The target, a LytR/AlgR family response regulator transcription factor from an unclassified Flavihumibacter, possibly a single domain of it: MQLHELYIRNNNRRYRVALEDILLVESSNNYCRIHTTAKKSHLVRRPLEDLADKLPAEAFIRIHKSYIIGRSHIQFFEGYNVQVNDKRLPIGRAYYNELMKSMVVF

The starting antibody Fv: VH: EVQLLESGPELVRLGASVKVSCKASGYTFTEYLMYWVKQSHGKSLEWIGYILPENGDTSYNQKFKGKATLTVDKSSSTAFMHLNSLTSEDSAVYYCAREKISFKSPSYTDYWGQGTSVTVSS VL: DIVMTQAAPSVPVTPGESVSISCRSSKSLLSDQGNNSLYWFLQRPGQSPQLLIYRGSNRYSGVPDRFSGSGSGTAFTLRISKVEAEDVGVYYCMQDREDPFTFGGGTKLDVK

The two are predicted to dock like this:
């Protein structure tokens, strides 16, 4: 709830990644790639649901079985897609209705 | 053709160390996670840990922390496992195995080395 | 650690018959992406393990269709129909849902 960063293990070090710097997490199988604002990514061998359980819902939202995005980096939604930085990501069918309900639209 | 070629059998004394190598060929080394497995005589398989060749990240089975150290040399496409402070319980066959790192297709372990026999003599 | 249990340490079989090998896990291997992190390997005498089934039910390339995997969650089965003499060896299930990866104790297929 008051989490501000993750630590990612690399060669006996724990590298700090600020949550506000996380654009999105993509996954397949038991691998996740955490993409950051500094054009860096971090590969971790963890299922997406493990990261989903640790990331605060006020700052991150799961849009697909394979994607979690940082809410502060959302640019726009269009159809069944969302734009985050230079990436156009699909919104999964199981996630669409809750995502649409959560928006304040004028 | 994919090949994982492990180093030859080792006969070592109690308390010594051994370094087992696993040379990969026929594929892009950094596209696969490498992990190691111990098989003691007459027993099942025990996972030791993995290493991600791209960045050197490791994960170890708690049973082998302090015993095993995993490294890679990207320039030679070779993974290494160092075992220290050997006891008779370390006598086993040790395998390297690869797992595809993929975001487009299923990941699975499709190739194993031929195994390296380590015998610890008193 | 996730405990993988193969209750039968060996199974005798006659060539041409079918056999099923069971594997149970202490925790569900099903991800919320719908995939079971369960694999079947065969270790023939004197050889390293070789992959048969990945993700619970998918045959690896080149594996004969007499091998099939089924099950989900905590209970999995490898079925071998019309067993052949070269199917002799020890069959292991493995999970990679969590670190450490863990193997079942193995089931030896004793082909007469």
């Amino acid at each position: 709830m008051q989490l501000h960063e993750l630590y990612i293990r690399n060669n006996n070090r724990r590298y700090r990644v600020a949550l506000e710097d996380i654009l999105l997490v993509e996954s397949s199988n038991n691998y996740c790639r955490i993409h950051t604002t500094a054009k860096k990514s971090h590969l971790v061998r963890r299922p997406l649901e493990d990261l989903a359980d640790k990331l605060p819902a006020e700052a991150f939202i799961r849009i697909h079985k394979s994607y979690i995005i940082g809410r502060s980096h959302i640019q726009f939604f269009e159809g069944y897609n969302v734009q985050v930085n230079d990436k156009r990501l699909p919104i999964g069918r199981a996630y669409y209705n809750e995502l649409m309900k959560s928006m304040v639209v004028f | 053709e994919v090949q994982l070629l492990e180093s030859g059998p080792e006969l070592v004394r109690l308390g010594a160390s051994v370094k087992v190598s696993c040379k990969a060929s026929g594929y892009t080394f950094t596209e696969y996670l490498m992990y190691w497995v111990k098989q003691s005589h007459g027993k099942s398989l025990e996972w030791i840990g993995y290493i991600l060749p791209e960045n050197g990240d490791t994960s170890y089975n708690q049973k082998f922390k302090g015993k095993a150290t995993l490294t890679v040399d990207k320039s030679s496409s070779t993974a290494f496992m160092h075992l220290n402070s050997l006891t008779s319980e370390d006598s086993a066959v040790y395998y390297c195995a690869r797992e595809k790192i993929s975001f487009k297709s299923p990941s699975y372990t499709d190739y194993w080395g031929q195994g390296t026999s380590v015998t610890v003599s008193s | 650690d996730i405990v993988m249990t193969q209750a039968a340490p060996s199974v005798p079989v006659t060539p041409g018959e079918s056999v099923s090998i069971s594997c149970r896990s202490s925790k569900s291997l099903l991800s919320d992406q719908g995939n079971n992190s369960l694999y079947w390997f065969l270790q023939r005498p004197g050889q390293s393990p070789q992959l048969l089934i990945y993700r619970g039910s998918n045959r690896y390339s080149g594996v004969p269709d007499r091998f099939s995997g089924s099950g989900s969650g905590t209970a999995f089965t490898l079925r071998i129909s019309k067993v052949e003499a070269e199917d002799v060896g020890v069959y292991y299930c493995m999970q990679d849902r969590e670190d450490p990866f863990t193997f079942g104790g193995g089931t030896k297929l004793d082909v007469k």

The site centred on strand residues Tyr31 and Leu43 and loop residues Asn29, Asn30 and Arg45, with charged Glu26, Arg33, Glu49 and Arg62 nearby. Antibody residues carry H: or L: and are numbered sequentially along each chain; target residues have no prefix. All structures and binding effects were computed, and none was measured. Each design was made from the best so far, called the parent.

## Design 1

In the variant with H:Asp57Tyr, L:Gln33Ser and L:Arg97Tyr, predicted recognition was far poorer than in the parent. No reliable complex emerged. H:Asp57 had only grazed Arg9, but L:Gln33 had hydrogen-bonded to Ser27 and the Lys65 backbone, and L:Arg97 had paired with Glu49. Shortening one and neutralizing the other plausibly cost these links.

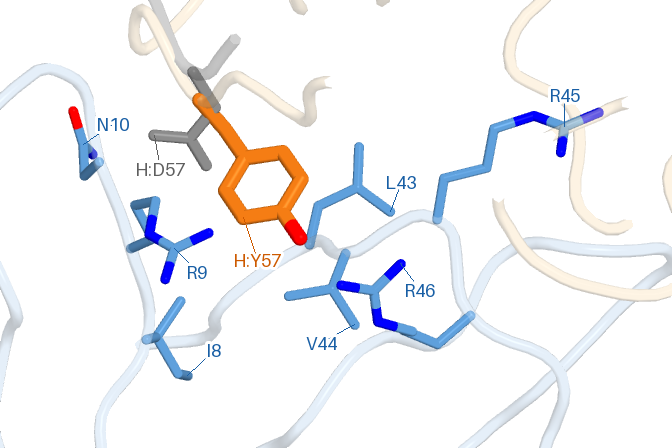
H:Asp57Tyr near Arg9, Asn10 and Leu43, with the old side chain gray, the new orange and target residues blue. The close-ups each come from a single predicted structure, whose polar contacts are dashed; the text goes by what most predictions agree on, which may be fewer bonds.

## Design 2

Against the parent, the combination of H:Leu33Ile, H:Glu99Lys and L:Arg97Asn lost heavily on predicted affinity. Its placement was uncertain. H:Leu33 had packed against Tyr31 and Arg45, while H:Glu99 in CDR-H3 had hydrogen-bonded to Tyr31 and formed a salt bridge with Arg45. Lysine would repel that arginine, and asparagine could not preserve the charge pair with Glu49.

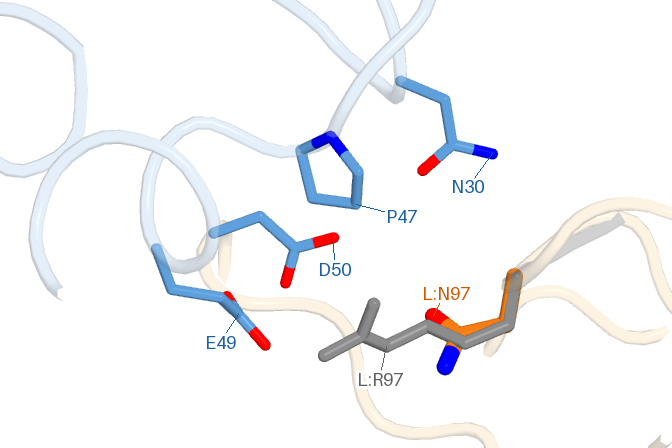
L:Arg97Asn near Asn30 and Glu49, overlaid on the parent's pose.

## Design 3

With H:Ser102Arg and L:Ser31Tyr, predicted binding weakened sharply. H:Ser102 had merely brushed Ser28 and Asn29, and L:Ser31 had lacked a steady partner, so lost contacts explained little. The larger side chains may have crowded the interface, but no dependable pose was available to confirm this.

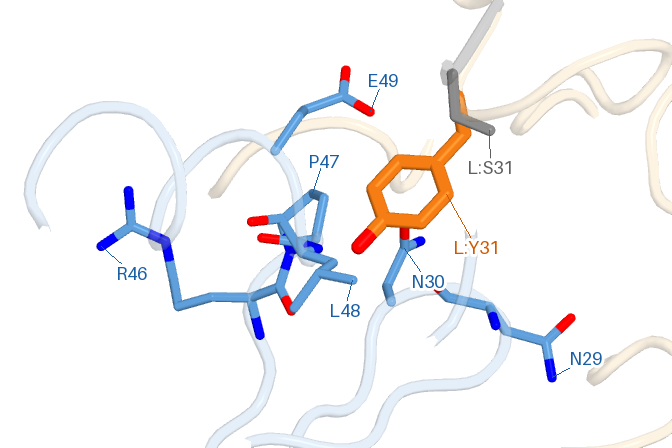
L:Ser31Tyr near Asn29, Asn30 and Glu49, overlaid on the parent's pose.

## Design 4

In the variant with H:Phe103Ser and H:Ser105Val, predicted recognition was about equal to the parent's, and the parent was kept. The phenyl ring had covered Glu26 through Ser28, Tyr31 through Arg33, and Leu43. That packing vanished, but both new residues made backbone hydrogen bonds to Ser28, and H:Lys104 gained a salt bridge to Glu26. These polar contacts in CDR-H3 may have compensated.

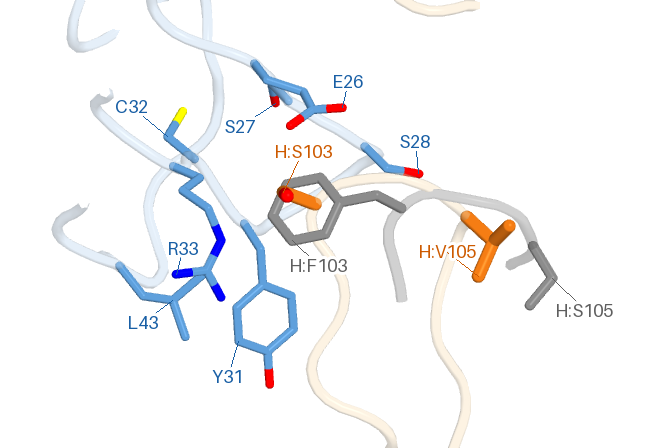
H:Phe103Ser and H:Ser105Val beside Glu26, Ser28, Tyr31 and Arg33.

## Design 5

Against the parent, the H:Leu33Met and H:Glu54Phe variant lost on predicted affinity. Methionine in CDR-H1 kept leucine's contact with Arg45 but not with Tyr31. Phenylalanine reached Leu43 from a previously idle CDR-H2 position, yet this added nonpolar contact apparently did not offset the pair's costs.

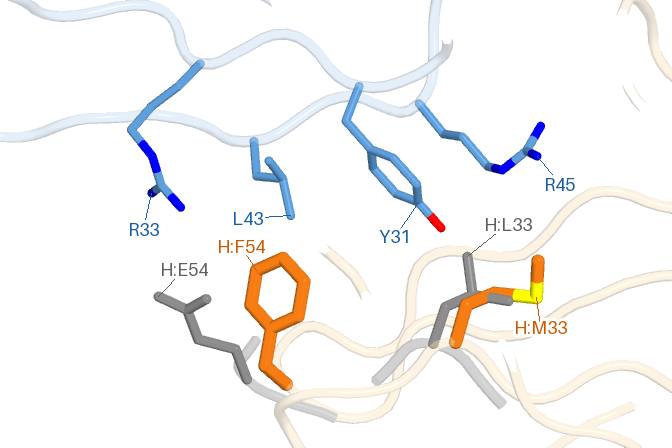
H:Leu33Met and H:Glu54Phe with Tyr31, Arg33, Leu43 and Arg45.

## Design 6

With L:Asn35Arg and L:Ser37Asn, predicted binding improved, and both changes were carried forward. Neither CDR-L1 position had engaged the target firmly. Arginine now lay against Asn29 and hydrogen-bonded to its backbone, and both new residues bonded to Asn30. Exposed asparagines can donate and accept hydrogen bonds, which probably suited these longer polar partners.

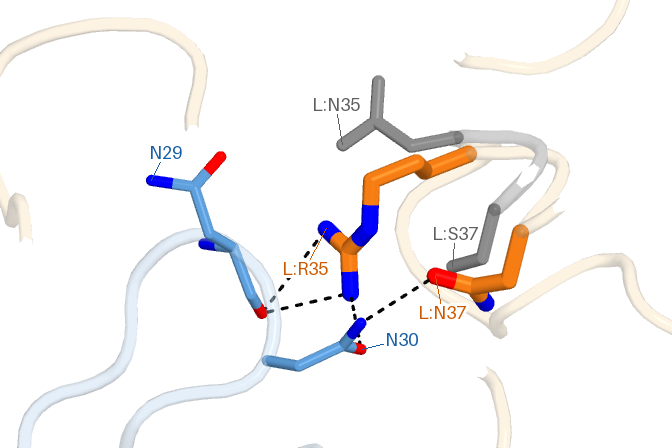
L:Asn35Arg and L:Ser37Asn beside Asn29 and Asn30.

## Design 7

In the variant with H:Gly56Asp and H:Glu99Leu, predicted recognition was far poorer than in the parent. No trustworthy pose was found. H:Gly56 had scarcely reached Asn11, whereas leucine removed the carboxylate that had held Tyr31 and Arg45. That loss seemed the likelier cause, although it was not tested alone.

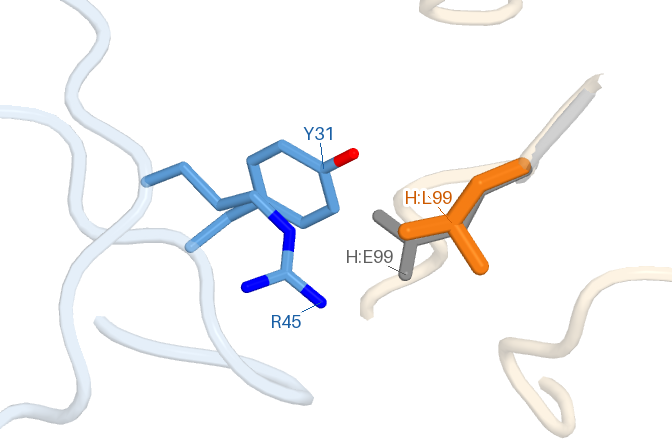
H:Glu99Leu with Tyr31 and Arg45, overlaid on the parent's pose.

## Design 8

Against the parent, the combination of H:Tyr50Glu, H:Phe103Ser and L:Arg55His lost badly on predicted affinity. The complex could not be modelled with confidence. The changes removed a ring lying against Arg45, the broad phenyl contact and an arginine bonded to Asn29. H:Phe103Ser had been tolerated in design 4, so its companions or the altered context probably mattered.

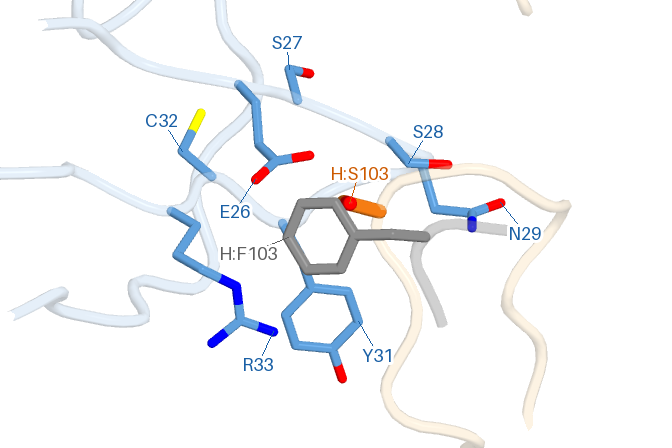
H:Phe103Ser near Ser28, Tyr31 and Arg33, overlaid on the parent's pose.

## Design 9

With H:Ser107Asn, L:Arg35Asn and L:Phe101Trp, predicted binding improved, giving a new parent. H:Asn107 exchanged serine's contacts with Asn29 for a hydrogen bond to Ser28 and packing against Tyr31. The restored L:Asn35 bonded to Asn29, so arginine was dispensable here, and tryptophan retained the aromatic contact with Arg45.

Although other bonds to Asn29 lapsed, H:Leu52 and H:Glu54 now met Leu43, and H:Glu54 paired with Arg33. This wider CDR-H2 footprint may have contributed to the gain.

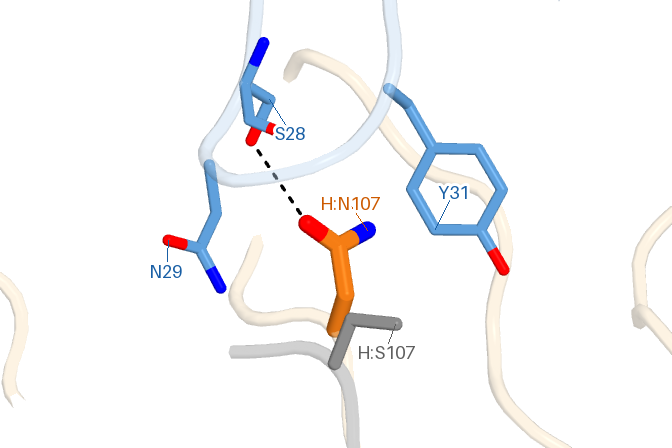
H:Ser107Asn with Ser28, Asn29 and Tyr31.

## Design 10

In the variant with H:Phe103Glu, L:Arg55Tyr and L:Trp101Asp, predicted recognition was poorer than in the parent. Glutamate paired with Arg33 but sat near like-charged Glu26 and gave up much of the ring's packing. Tyrosine gained a bond to Asn29. Aspartate failed to hold Arg45 despite its opposite charge, suggesting that tryptophan's reach and flat face suited this position better. CDR-H2 also lost contacts with Arg33 and Leu43.

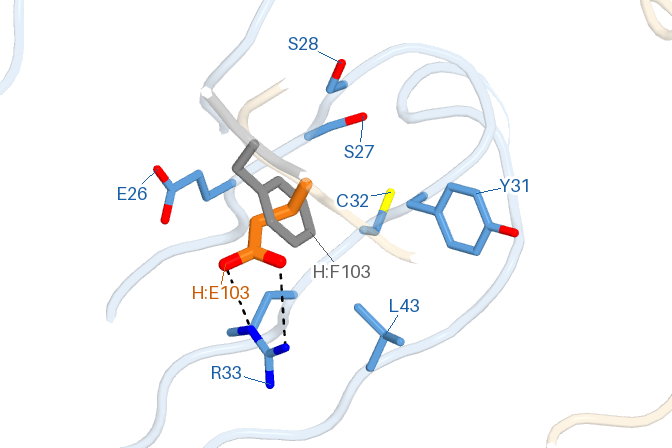
H:Phe103Glu with Glu26, Tyr31 and Arg33.

## Design 11

Against the parent, the combination of H:Ile101Leu, L:Asn35Ser and L:Arg97Lys lost heavily on predicted affinity. Leucine preserved the packing against Tyr31 and Leu43, but serine lost the bond to Asn29, and lysine in CDR-L3 no longer bridged to Glu49. Similar chemistry was apparently insufficient where length and hydrogen-bond geometry mattered.

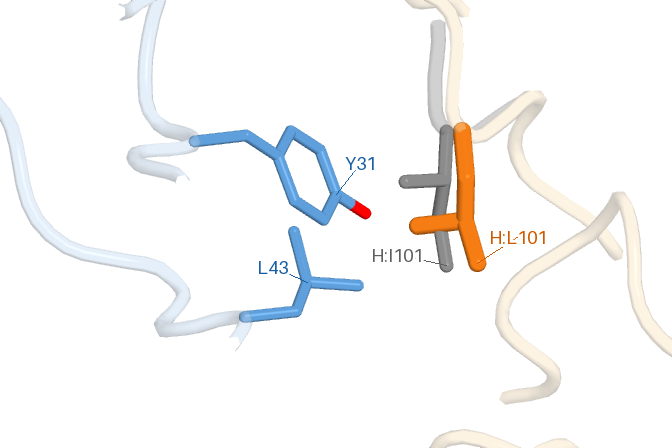
H:Ile101Leu beside Tyr31 and Leu43.

## Design 12

With H:Gly56Asp and L:Ser31Asn, predicted binding improved, and this design became the parent. Both positions had only skimmed the target. H:Asp56 now bonded to Asn11 through its backbone, and H:Asp57 and H:Thr58 also bonded to that residue, suggesting a better-seated CDR-H2. L:Asn31 gained a bond to Asn29, while L:Asn37 lost its bond to Asn30. The result strengthened the case against H:Glu99Leu in design 7.

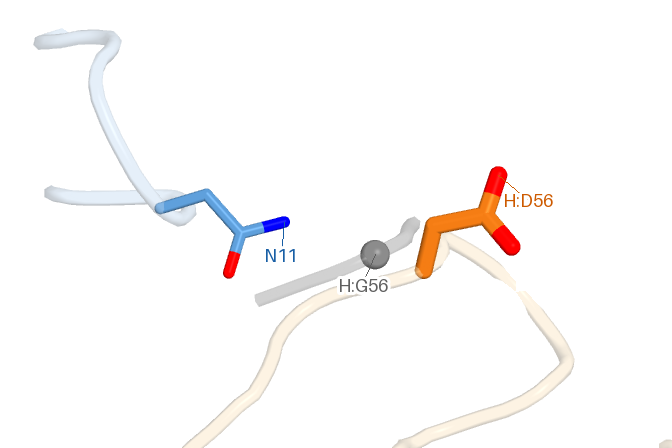
H:Gly56Asp beside Asn11.

## Design 13

In the variant with H:Asn55Ile and L:Asn37Met, predicted recognition was poorer than in the parent. H:Asn55 had bonded to Asn10 and the Leu43 backbone; isoleucine instead rested against Asn10 and made a backbone bond to Asn11. Methionine touched Asn29 without asparagine's hydrogen bond. CDR-H2 contacts with Arg33 and Leu43 also disappeared. Nonpolar side chains seemed poor substitutes for these amides.

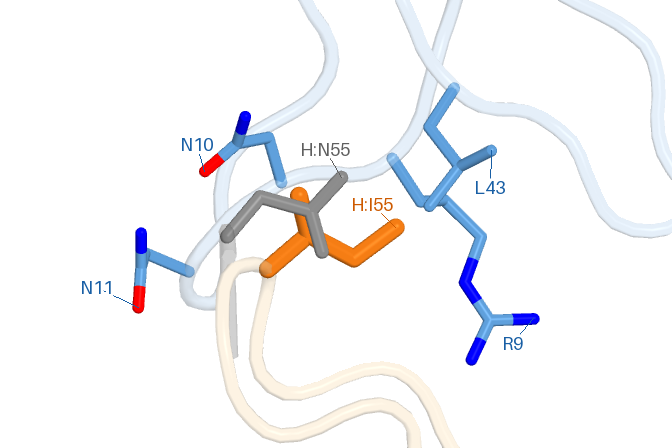
H:Asn55Ile near Asn10, Asn11 and Leu43.

## Design 14

Against the parent, the H:Asp56Tyr and L:Asn31Arg variant lost on predicted affinity. Tyrosine packed against Asn11 in place of the backbone bond. Arginine traded the Asn29 bond for contacts with Asn30 and Pro47 and a salt bridge to Glu49. These gains may have been outweighed by rearrangement of CDR-H2, where H:Leu52 left Leu43.

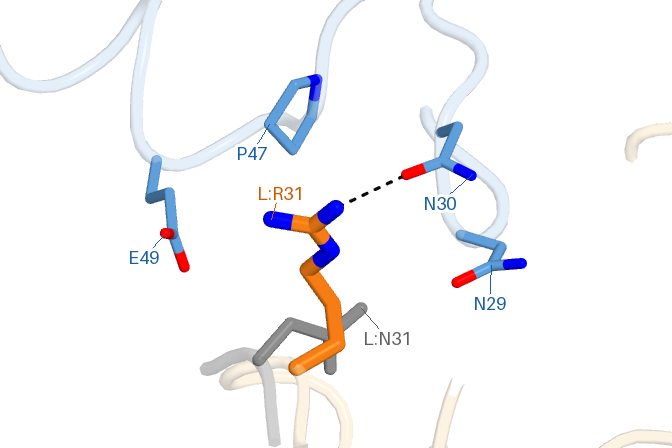
L:Asn31Arg with Asn29, Asn30, Pro47 and Glu49.

## Design 15

With H:Leu33Tyr and L:Asn31Ser, predicted binding weakened greatly. Tyrosine kept contact with Tyr31 but exchanged Arg45 for Leu43, while serine surrendered the bond to Asn29. H:Tyr35 gained bonds to Tyr31 and Arg45, but H:Leu52 and H:Glu54 lost their contacts, perhaps displaced by the larger ring.

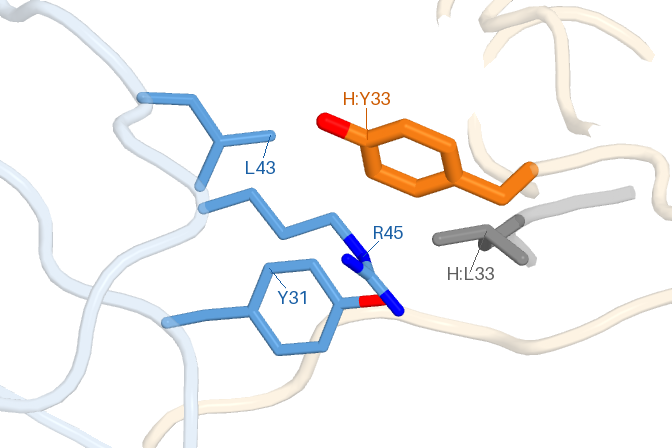
H:Leu33Tyr with Tyr31, Leu43 and Arg45.

## Design 16

In the variant with H:Phe103Leu and L:Gln33Glu, predicted recognition was far poorer than in the parent. Leucine no longer reached Cys32 or Leu43. Glutamate, lacking glutamine's hydrogen-bond donor, lost the bond to the Lys65 backbone. H:Leu33 also left Tyr31 and Arg45, and H:Leu52 left Leu43, suggesting that modest substitutions had loosened the wider interface.

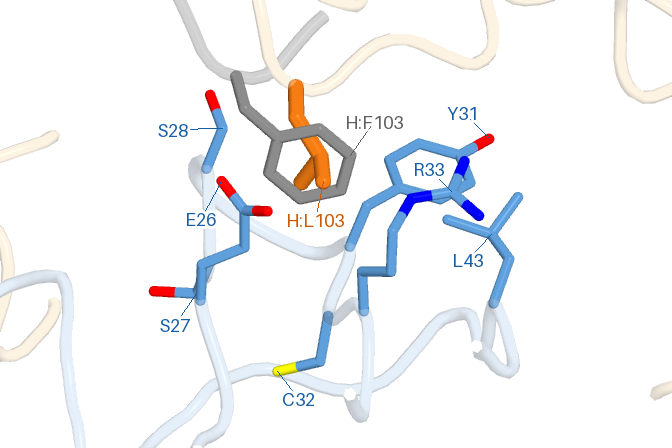
H:Phe103Leu with Tyr31, Cys32, Arg33 and Leu43.

## What the predictions favored

Design 12 was the best overall, with a confidently modelled interface and far better predicted binding than the start. It carried H:Gly56Asp, H:Ser107Asn, L:Ser31Asn, L:Ser37Asn and L:Phe101Trp.

Its sequence: VH: EVQLLESGPELVRLGASVKVSCKASGYTFTEYLMYWVKQSHGKSLEWIGYILPENDDTSYNQKFKGKATLTVDKSSSTAFMHLNSLTSEDSAVYYCAREKISFKSPNYTDYWGQGTSVTVSS VL: DIVMTQAAPSVPVTPGESVSISCRSSKSLLNDQGNNNLYWFLQRPGQSPQLLIYRGSNRYSGVPDRFSGSGSGTAFTLRISKVEAEDVGVYYCMQDREDPWTFGGGTKLDVK

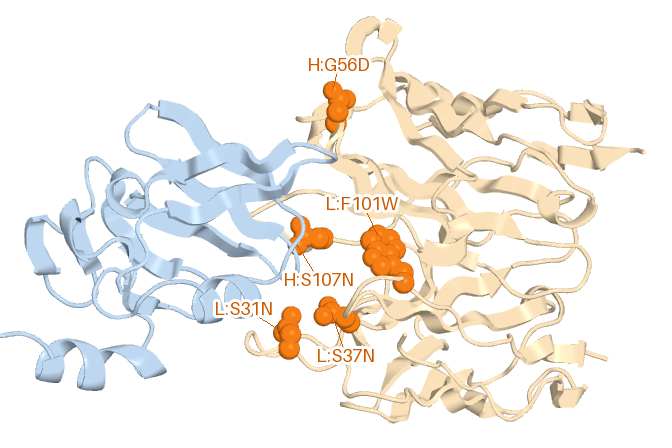
The final complex, with the target pale blue, the antibody pale orange and side chains differing from the start as orange spheres.

Because changes came in groups, individual preferences remained inferences. Around Tyr31, Leu43 and Arg45, the predictions favored aliphatic H:Leu33, H:Leu52 and H:Ile101, and aromatic H:Tyr50 and L:Trp101. H:Phe103 supplied broad packing, although serine was tolerated alongside H:Ser105Val. Charges were matched by H:Glu99 and L:Asp96 at Arg45, H:Glu54 at Arg33, L:Asp32 at Arg62 and L:Arg97 at Glu49.

Along the polar rim, the predictions favored amides: L:Asn31, L:Asn35 and L:Asn37 at Asn29, L:Gln33 at Ser27 and Lys65, and H:Asn107 at Ser28. Polar H:Asn55 through H:Thr58 suited the Asn10 and Asn11 loop. The changes to avoid were those that removed H:Glu99 or L:Arg97, replaced H:Leu33, put bulky residues at L:31 or H:56, or exchanged the rim's hydrogen bonds for nonpolar contact.